# Fitting an antibody Fv to a GIY-YIG nuclease family protein

This site on a GIY-YIG nuclease family protein posed a mixed chemical problem: an antibody had to accommodate charged side chains, exposed strand backbone and nonpolar patches, all close together. Every structure and every shift in binding described here was computed, and none was checked by experiment.

Target: MMVTYIYVYKLNNDCYYVGQTASPYKRYAQHEKGEGAVWTRLHGGAVLVECNRRVVKNKEEADAAENIKTLQLMQRYGWKNVRGGWFCNVDEVLTEKGLRHHKVFDLVSTPSKMQSAPPRL

Starting Fv: VH: QVQLQQSGAELVRPGTSVKISCKASGYTFTDYEMGWVKQRPGHGLEWIGDIDPLTGLTNYNEKFKGKATLTADTSSSTAYMQLSSLTSEDSAVYFCATGERGYDYWGQGTTLTVSS VL: DIQMTQSSSSFSVSLGDRTTITCKASEDIQGALAWFQQKPGNAPRLLISGASILQTGVPSRFSGSGSGKDYTLSITSLQTEDVATYYCQQSSSLVITFGGGTKLEIK

Computed backbone of the complex, before any changes:
Amino acid sequence: MMVTYIYVYKLNNDCYYVGQTASPYKRYAQHEKGEGAVWTRLHGGAVLVECNRRVVKNKEEADAAENIKTLQLMQRYGWKNVRGGWFCNVDEVLTEKGLRHHKVFDLVSTPSKMQSAPPRL
Amino acid sequence: QVQLQQSGAELVRPGTSVKISCKASGYTFTDYEMGWVKQRPGHGLEWIGDIDPLTGLTNYNEKFKGKATLTADTSSSTAYMQLSSLTSEDSAVYFCATGERGYDYWGQGTTLTVSS
Amino acid sequence: DIQMTQSSSSFSVSLGDRTTITCKASEDIQGALAWFQQKPGNAPRLLISGASILQTGVPSRFSGSGSGKDYTLSITSLQTEDVATYYCQQSSSLVITFGGGTKLEIK
């Protein structure tokens, strides 16, 4: 078993970034210095709004937790405004392609009152 | 508004078992791990373990293995802690806690008294 | 397990003064450090996560600092409502541990 942190930044333009780290303090400093993901540098103004500790069996489960959080935020804030996990390409066309490849595009584009919980990927 | 509502105080005999509940509302129950904490007078806060309601994976403090059993029921958004083979050492206040930044939200506490 | 040591079990401090509470980990916890405030009869309240991140609704007179094994909670301009017991907590390892607590009293 291993400990991981699933963290969420709120960015400018009501955009969000989801990531994971074993070292939340180091990762936060990297984003403040503009050393983080391309999405966070593109939008700027990163504010840490979640930092959730998870105990997982292995890296595959850590990645699954990151993907679940990413899909949840996509359902809540719109998939075009959220990046993270396997859906971290800044290009909307490539992100949509990834969502369709994993059969979750309908999930994140369904009206909120009819949404189901994201699957484990 | 996140709320964790715990079951009421318990007065029990040594050697019995008790099951304490923690009902969550105001957030998606499977989003965060649920932790359990013991507090005896003069002993501060003692972490018992946690459960991931999404996976059912549990993680225990070694001192509480065999004493505490953590479960979660996603259909009712309720976490449970069962304490077995109770002794006077188990008399304490027990808390559940969860949140997006660690233990942001706590239950009100459940007082357990083991009377011999 | 990672032991968390709060060297003082209690402090007496005057209103308006600055005070600090220290917490030492037995191993590097990489900033996975939280501070909790607890008043008698209540559940603990999260003040600070990630060593230095102040929680919403916590007065700005509270601050946290530190890295590695050594962490501090600072309260500037102490108020009467700050009388409480303060606990540090590490969440770096699989087993979460708390410090023994520091009770803050008014002279």

Numbering runs sequentially along each chain and follows no antibody scheme. At the start, heavy-chain Glu33 and Asp50 formed salt bridges with target Arg53, and heavy-chain Asp52 formed one with target Arg54. CDR-H3 lay along target residues 49–52, while CDR-L3 also met Arg53. Each step was built on the current lead and compared with it.

## Heavy-chain Glu100Lys / light-chain Ala32Glu

With heavy-chain Glu100Lys and light-chain Ala32Glu introduced, predicted affinity held steady, and neither was kept. Lysine preserved the packing against target Glu50 and the backbone pairing with Cys51, adding a backbone hydrogen bond to Asn52. The new glutamate reached target Tyr5 and Pro24, while heavy-chain Arg101 lost its packing with target Val49.

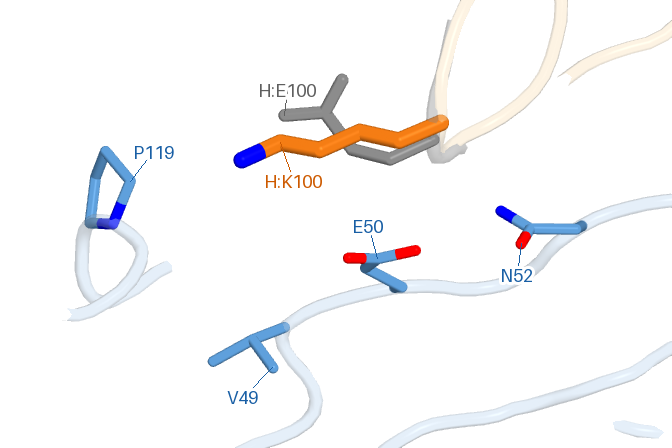
Heavy-chain Glu100Lys, with the old side chain gray, the new one orange, and target Val49, Glu50 and Asn52 blue. Throughout, dashed lines are the polar contacts of just the one model drawn; the description keeps to bonds found in a majority of the models.

## Heavy-chain Arg101Met

The Arg101Met variant was predicted to bind better and became the current lead. This CDR-H3 arginine had rested against target Val49 and hydrogen-bonded to its backbone; methionine instead lay against Leu48, Glu50 and Cys51. A flexible, nonpolar side chain probably suited that strand surface and cost less to remove from water. Elsewhere, heavy-chain Asn59 gained contact with target Met1, and heavy-chain Asp31 lost its hydrogen bond to target Gln72.

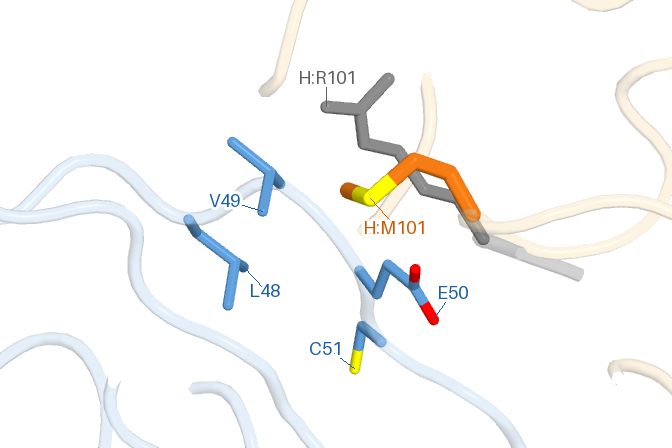
Heavy-chain Arg101Met beside target Leu48, Val49, Glu50 and Cys51.

## Heavy-chain Thr30Leu

For Thr30Leu, binding was expected to be on par with the current lead's, so threonine stayed. It had only grazed target Arg54 and Gln72 from CDR-H1. Leucine hydrogen-bonded to Arg54 through its backbone, but its larger side chain found no packing partner.

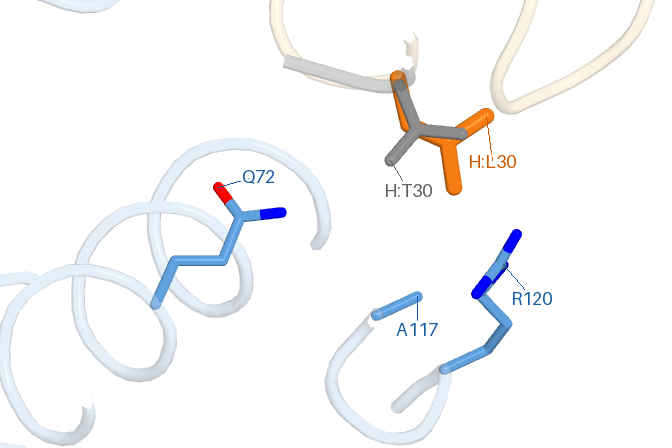
Heavy-chain Thr30Leu with target Gln72, Ala117 and Arg120.

## Heavy-chain Leu54Phe

The Leu54Phe variant's modelled engagement with the target remained steady, and the edit was dropped. In CDR-H2, phenylalanine kept leucine's contact with target Ile68 and extended to Ala117 and Arg120, with a backbone hydrogen bond to the latter. Those additions lay near the target's C-terminus, where mobility may have limited their value.

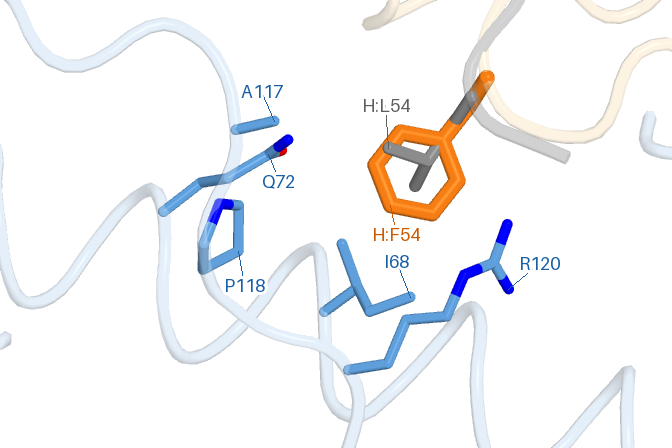
Heavy-chain Leu54Phe near target Ile68, Ala117 and Arg120.

## Heavy-chain Asp50Met

As a result of Asp50Met, computed affinity was neither gained nor lost, and aspartate stayed. This CDR-H2 position traded its salt bridge with target Arg53 for packing against Val55, while heavy-chain Glu33 and Asn59 lost contacts. The new nonpolar contact may have offset those losses.

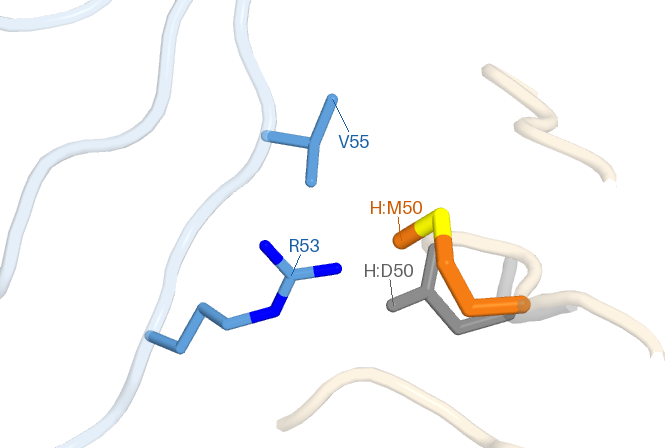
Heavy-chain Asp50Met with target Arg53 and Val55.

## Light-chain Gln30Asp/Val95Thr

Introduced together, Gln30Asp/Val95Thr was a predicted improvement for binding, and both edits were carried forward. In CDR-L1, aspartate hydrogen-bonded to target Ser23 as glutamine had; in CDR-L3, threonine stayed as peripheral to target Arg53 as valine. Heavy-chain Asp31 regained its bond to target Gln72. The local contacts did not explain the gain, and neither edit could be credited alone.

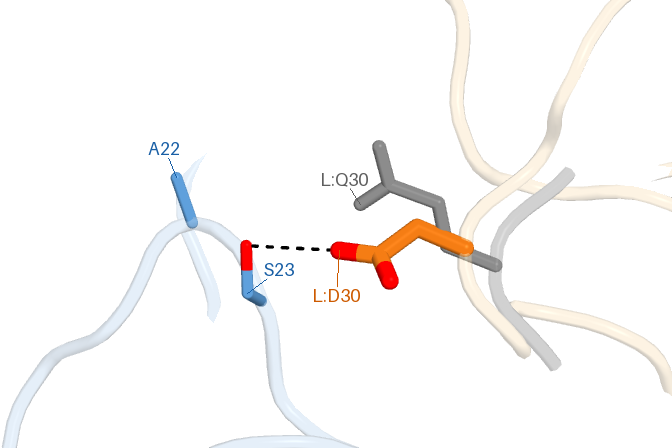
Light-chain Gln30Asp beside target Ala22 and Ser23.

## Heavy-chain Gly99Pro

With Gly99Pro in CDR-H3, predicted affinity fell, so glycine was retained. Its backbone had hydrogen-bonded to target Asn52, whereas proline merely brushed Arg53. Neighbouring heavy-chain Glu100 also lost its backbone pairing with target Cys51. Proline has a constrained ring and no amide hydrogen, which probably disturbed the loop's fit along the strand.

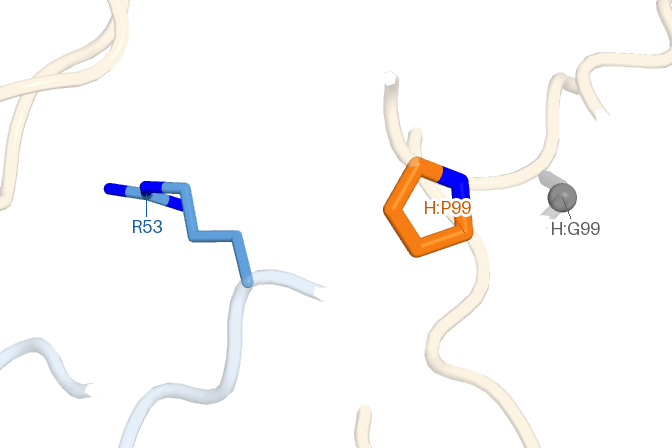
Heavy-chain Gly99Pro near target Arg53, with the old binder overlaid on the new pose.

## Heavy-chain Gly102Arg

The Gly102Arg variant was predicted to bind far worse and was discarded. Glycine had made only glancing contact with target Cys51. The arginine variant could not be placed reliably, so its contacts were unknown. A long, charged side chain may have crowded CDR-H3 or altered its shape.

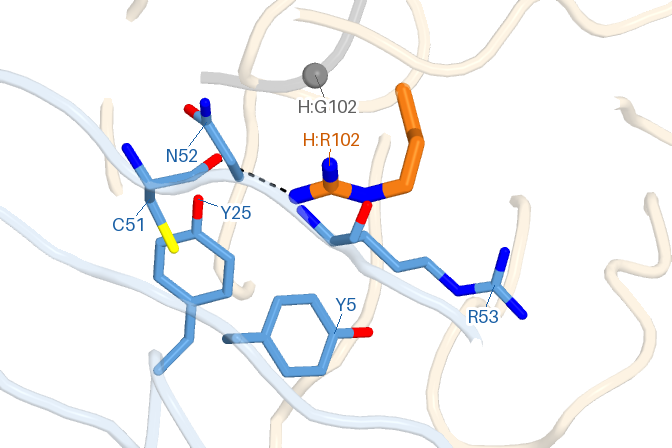
Heavy-chain Gly102Arg with target Tyr5, Tyr25, Cys51, Asn52 and Arg53.

## Heavy-chain Asn59Phe / light-chain Gly50Arg

For heavy-chain Asn59Phe with light-chain Gly50Arg, binding was expected to be weaker than the current lead's, and neither was kept. Phenylalanine in CDR-H2 touched target Met1 and Val55, as asparagine had. In CDR-L2, glycine's faint contact with target Tyr25 gave way to arginine packing against Pro24. Hydrogen bonds from heavy-chain Gly99 to target Asn52 and light-chain Asp30 to target Ser23 disappeared. Despite new contacts with target Arg76, added bulk at either position may have shifted the fit.

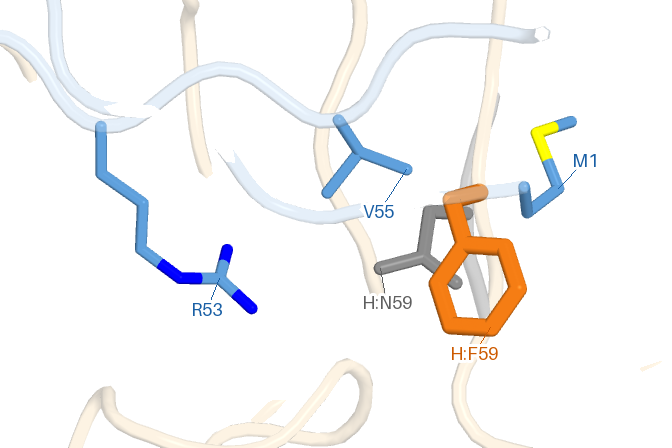
Heavy-chain Asn59Phe near target Met1, Arg53 and Val55.

## Heavy-chain Glu33Leu/Met101Ile

The Glu33Leu/Met101Ile variant's modelled engagement faded, leaving the current lead in place. Leucine lay against target Arg54 and Val55 but could not reproduce glutamate's hydrogen bond to the Val55 backbone. Isoleucine kept target Cys51 and gained Tyr5, giving up Leu48 and Glu50. Heavy-chain Tyr32 also lost its hold on target Glu50. Removing the acid, introducing branching, or both could have been responsible.

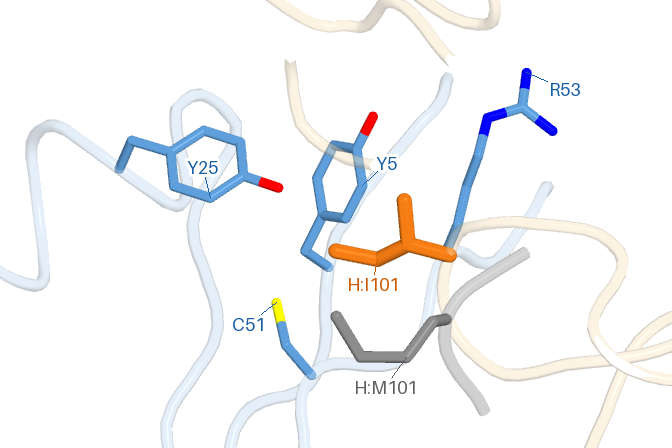
Heavy-chain Met101Ile with target Tyr5, Tyr25, Cys51 and Arg53, the old binder superimposed on the new pose.

## Heavy-chain Asp31Gln / light-chain Ile96Tyr

As a result of heavy-chain Asp31Gln and light-chain Ile96Tyr, much predicted affinity was lost, and the pair was rejected. Aspartate had hydrogen-bonded to target Gln72 and, through its backbone, Arg54; isoleucine had rested against target Arg53. No dependable arrangement emerged for the variant. Tyrosine might have crowded Arg53, but this step did not separate the two edits.

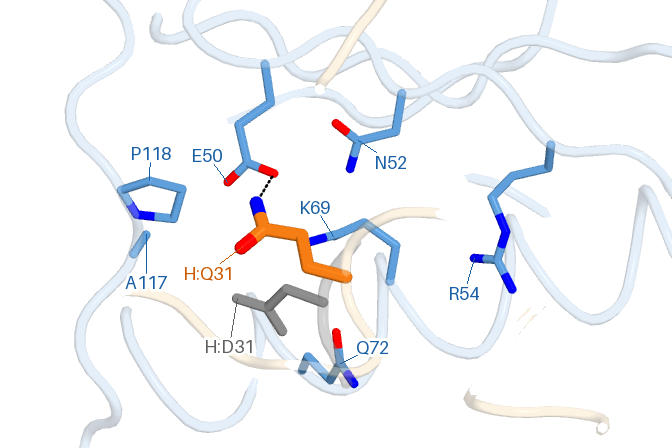
Heavy-chain Asp31Gln with target Asn52, Arg54, Lys69 and Gln72.

## Heavy-chain Asp52Gln

Introduced into CDR-H2, Asp52Gln was a predicted setback for binding and was not kept. Glutamine still touched target Arg54, but the salt bridge was gone, as were contacts elsewhere with target Ile68, Val55 and Asn52. A neutral amide appeared to be a poor substitute for a carboxylate facing this arginine.

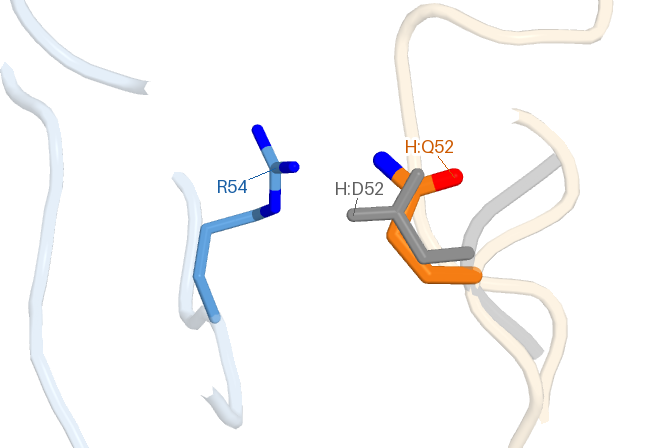
Heavy-chain Asp52Gln beside target Arg54.

## Light-chain Ala32Ile

With Ala32Ile introduced, computed affinity rose, and the variant became the current lead. Alanine in CDR-L1 had scarcely reached target Tyr5; isoleucine nestled against Tyr5, Pro24 and Tyr25. Covering these rings probably outweighed a lost hydrogen bond from light-chain Ser91 to target Tyr5. Glutamate here, in an earlier paired edit, had brought a charge and missed Tyr25.

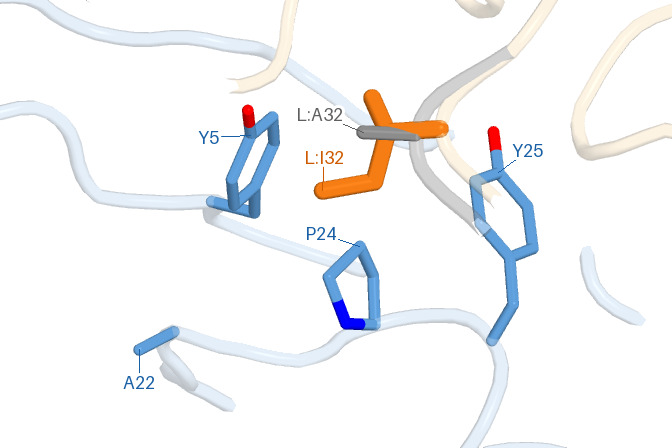
Light-chain Ala32Ile with target Tyr5, Ala22, Pro24 and Tyr25.

## Heavy-chain Leu57Ala / light-chain Asp30Ser

The variant with heavy-chain Leu57Ala and light-chain Asp30Ser was predicted to bind about as well and was not adopted. Alanine gave up leucine's CDR-H2 packing with target Met1, Val55, Val56 and Lys57, and serine lost the bond to Ser23. New salt bridges, from heavy-chain Asp31 and Glu33 to target Arg76 and Arg54 respectively, may have compensated.

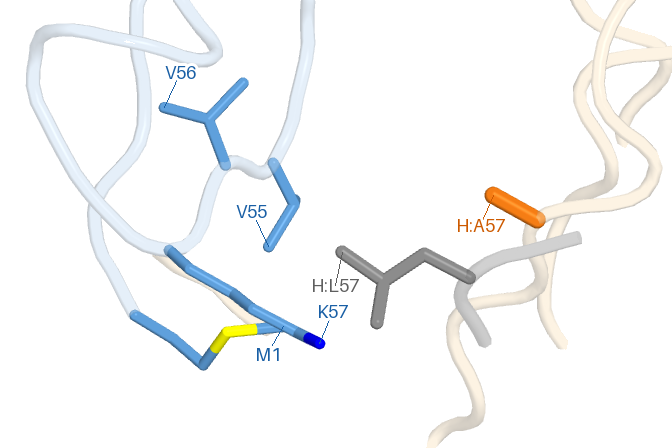
Heavy-chain Leu57Ala near target Met1, Val55, Val56 and Lys57.

## Light-chain Ser93Glu

For Ser93Glu, expected binding roughly matched the current lead's, and serine stayed. Both residues hydrogen-bonded to target Arg53 through the CDR-L3 backbone. The added carboxylate formed no salt bridge, which probably explained the indifference.

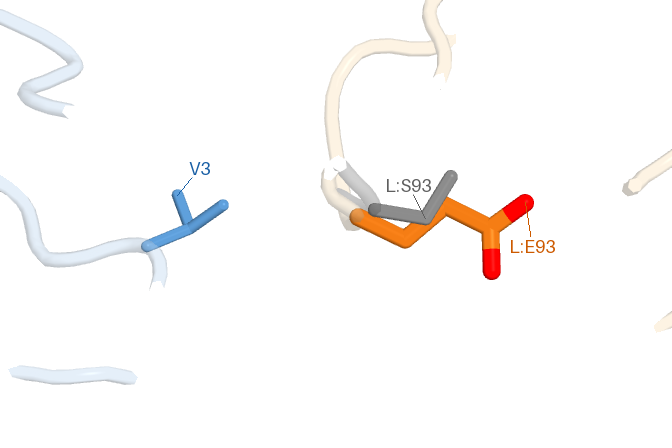
Light-chain Ser93Glu beside target Val3.

## Heavy-chain Leu54Tyr / light-chain Asp30Thr

With heavy-chain Leu54Tyr and light-chain Asp30Thr, modelled engagement remained steady, and neither was retained. Leucine had only skimmed target Ile68 and Ala117; tyrosine packed against Ile68 and hydrogen-bonded to the Pro118 and Arg120 backbones. Threonine lost the bond to target Ser23. The effects may have cancelled, or both may have been small.

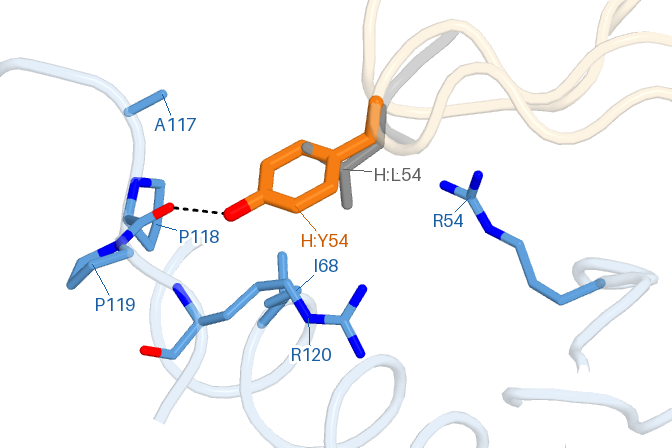
Heavy-chain Leu54Tyr with target Ile68, Ala117, Pro118 and Arg120.

## The final design and what the target wants

The best design carried heavy-chain Arg101Met and light-chain Gln30Asp/Ala32Ile/Val95Thr. It was predicted to bind far better than the starting Fv, with a confidently modelled interface.

Final Fv: VH: QVQLQQSGAELVRPGTSVKISCKASGYTFTDYEMGWVKQRPGHGLEWIGDIDPLTGLTNYNEKFKGKATLTADTSSSTAYMQLSSLTSEDSAVYFCATGEMGYDYWGQGTTLTVSS VL: DIQMTQSSSSFSVSLGDRTTITCKASEDIDGILAWFQQKPGNAPRLLISGASILQTGVPSRFSGSGSGKDYTLSITSLQTEDVATYYCQQSSSLTITFGGGTKLEIK

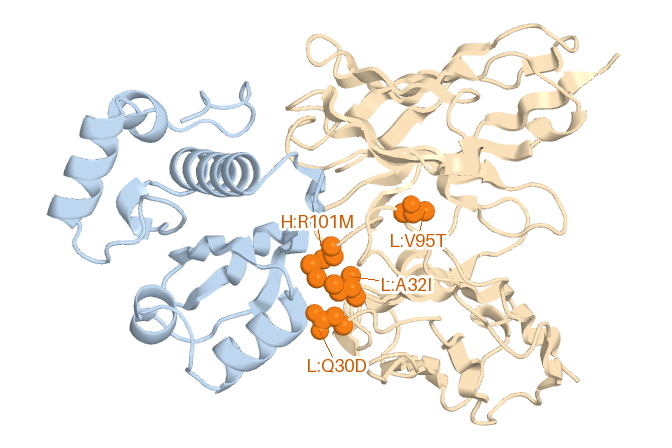
The final complex, with the target pale blue, the binder pale orange and side chains differing from the start as orange spheres.

The predictions favored a polar core around target Arg53 and Arg54, held by heavy-chain Glu33, Asp50 and Asp52 and the CDR-L3 backbone. The case for an acid was clearest at heavy-chain 52, whereas position 50 tolerated methionine. Beside that core, they favored nonpolar side chains: methionine at heavy-chain 101 against target Leu48, Glu50 and Cys51, and isoleucine at light-chain 32 against target Tyr5, Pro24 and Tyr25. Light-chain Asp30 and Thr95 were favored as a pair.

They argued against proline at heavy-chain 99 and arginine at 102, where glycines flanked the backbone pairing with target Cys51. Also disfavored, though tested only as pairs, were heavy-chain Glu33Leu/Met101Ile, heavy-chain Asn59Phe with light-chain Gly50Arg, and especially heavy-chain Asp31Gln with light-chain Ile96Tyr. Aromatic residues at heavy-chain 54 reached the target's tail but brought no net predicted benefit.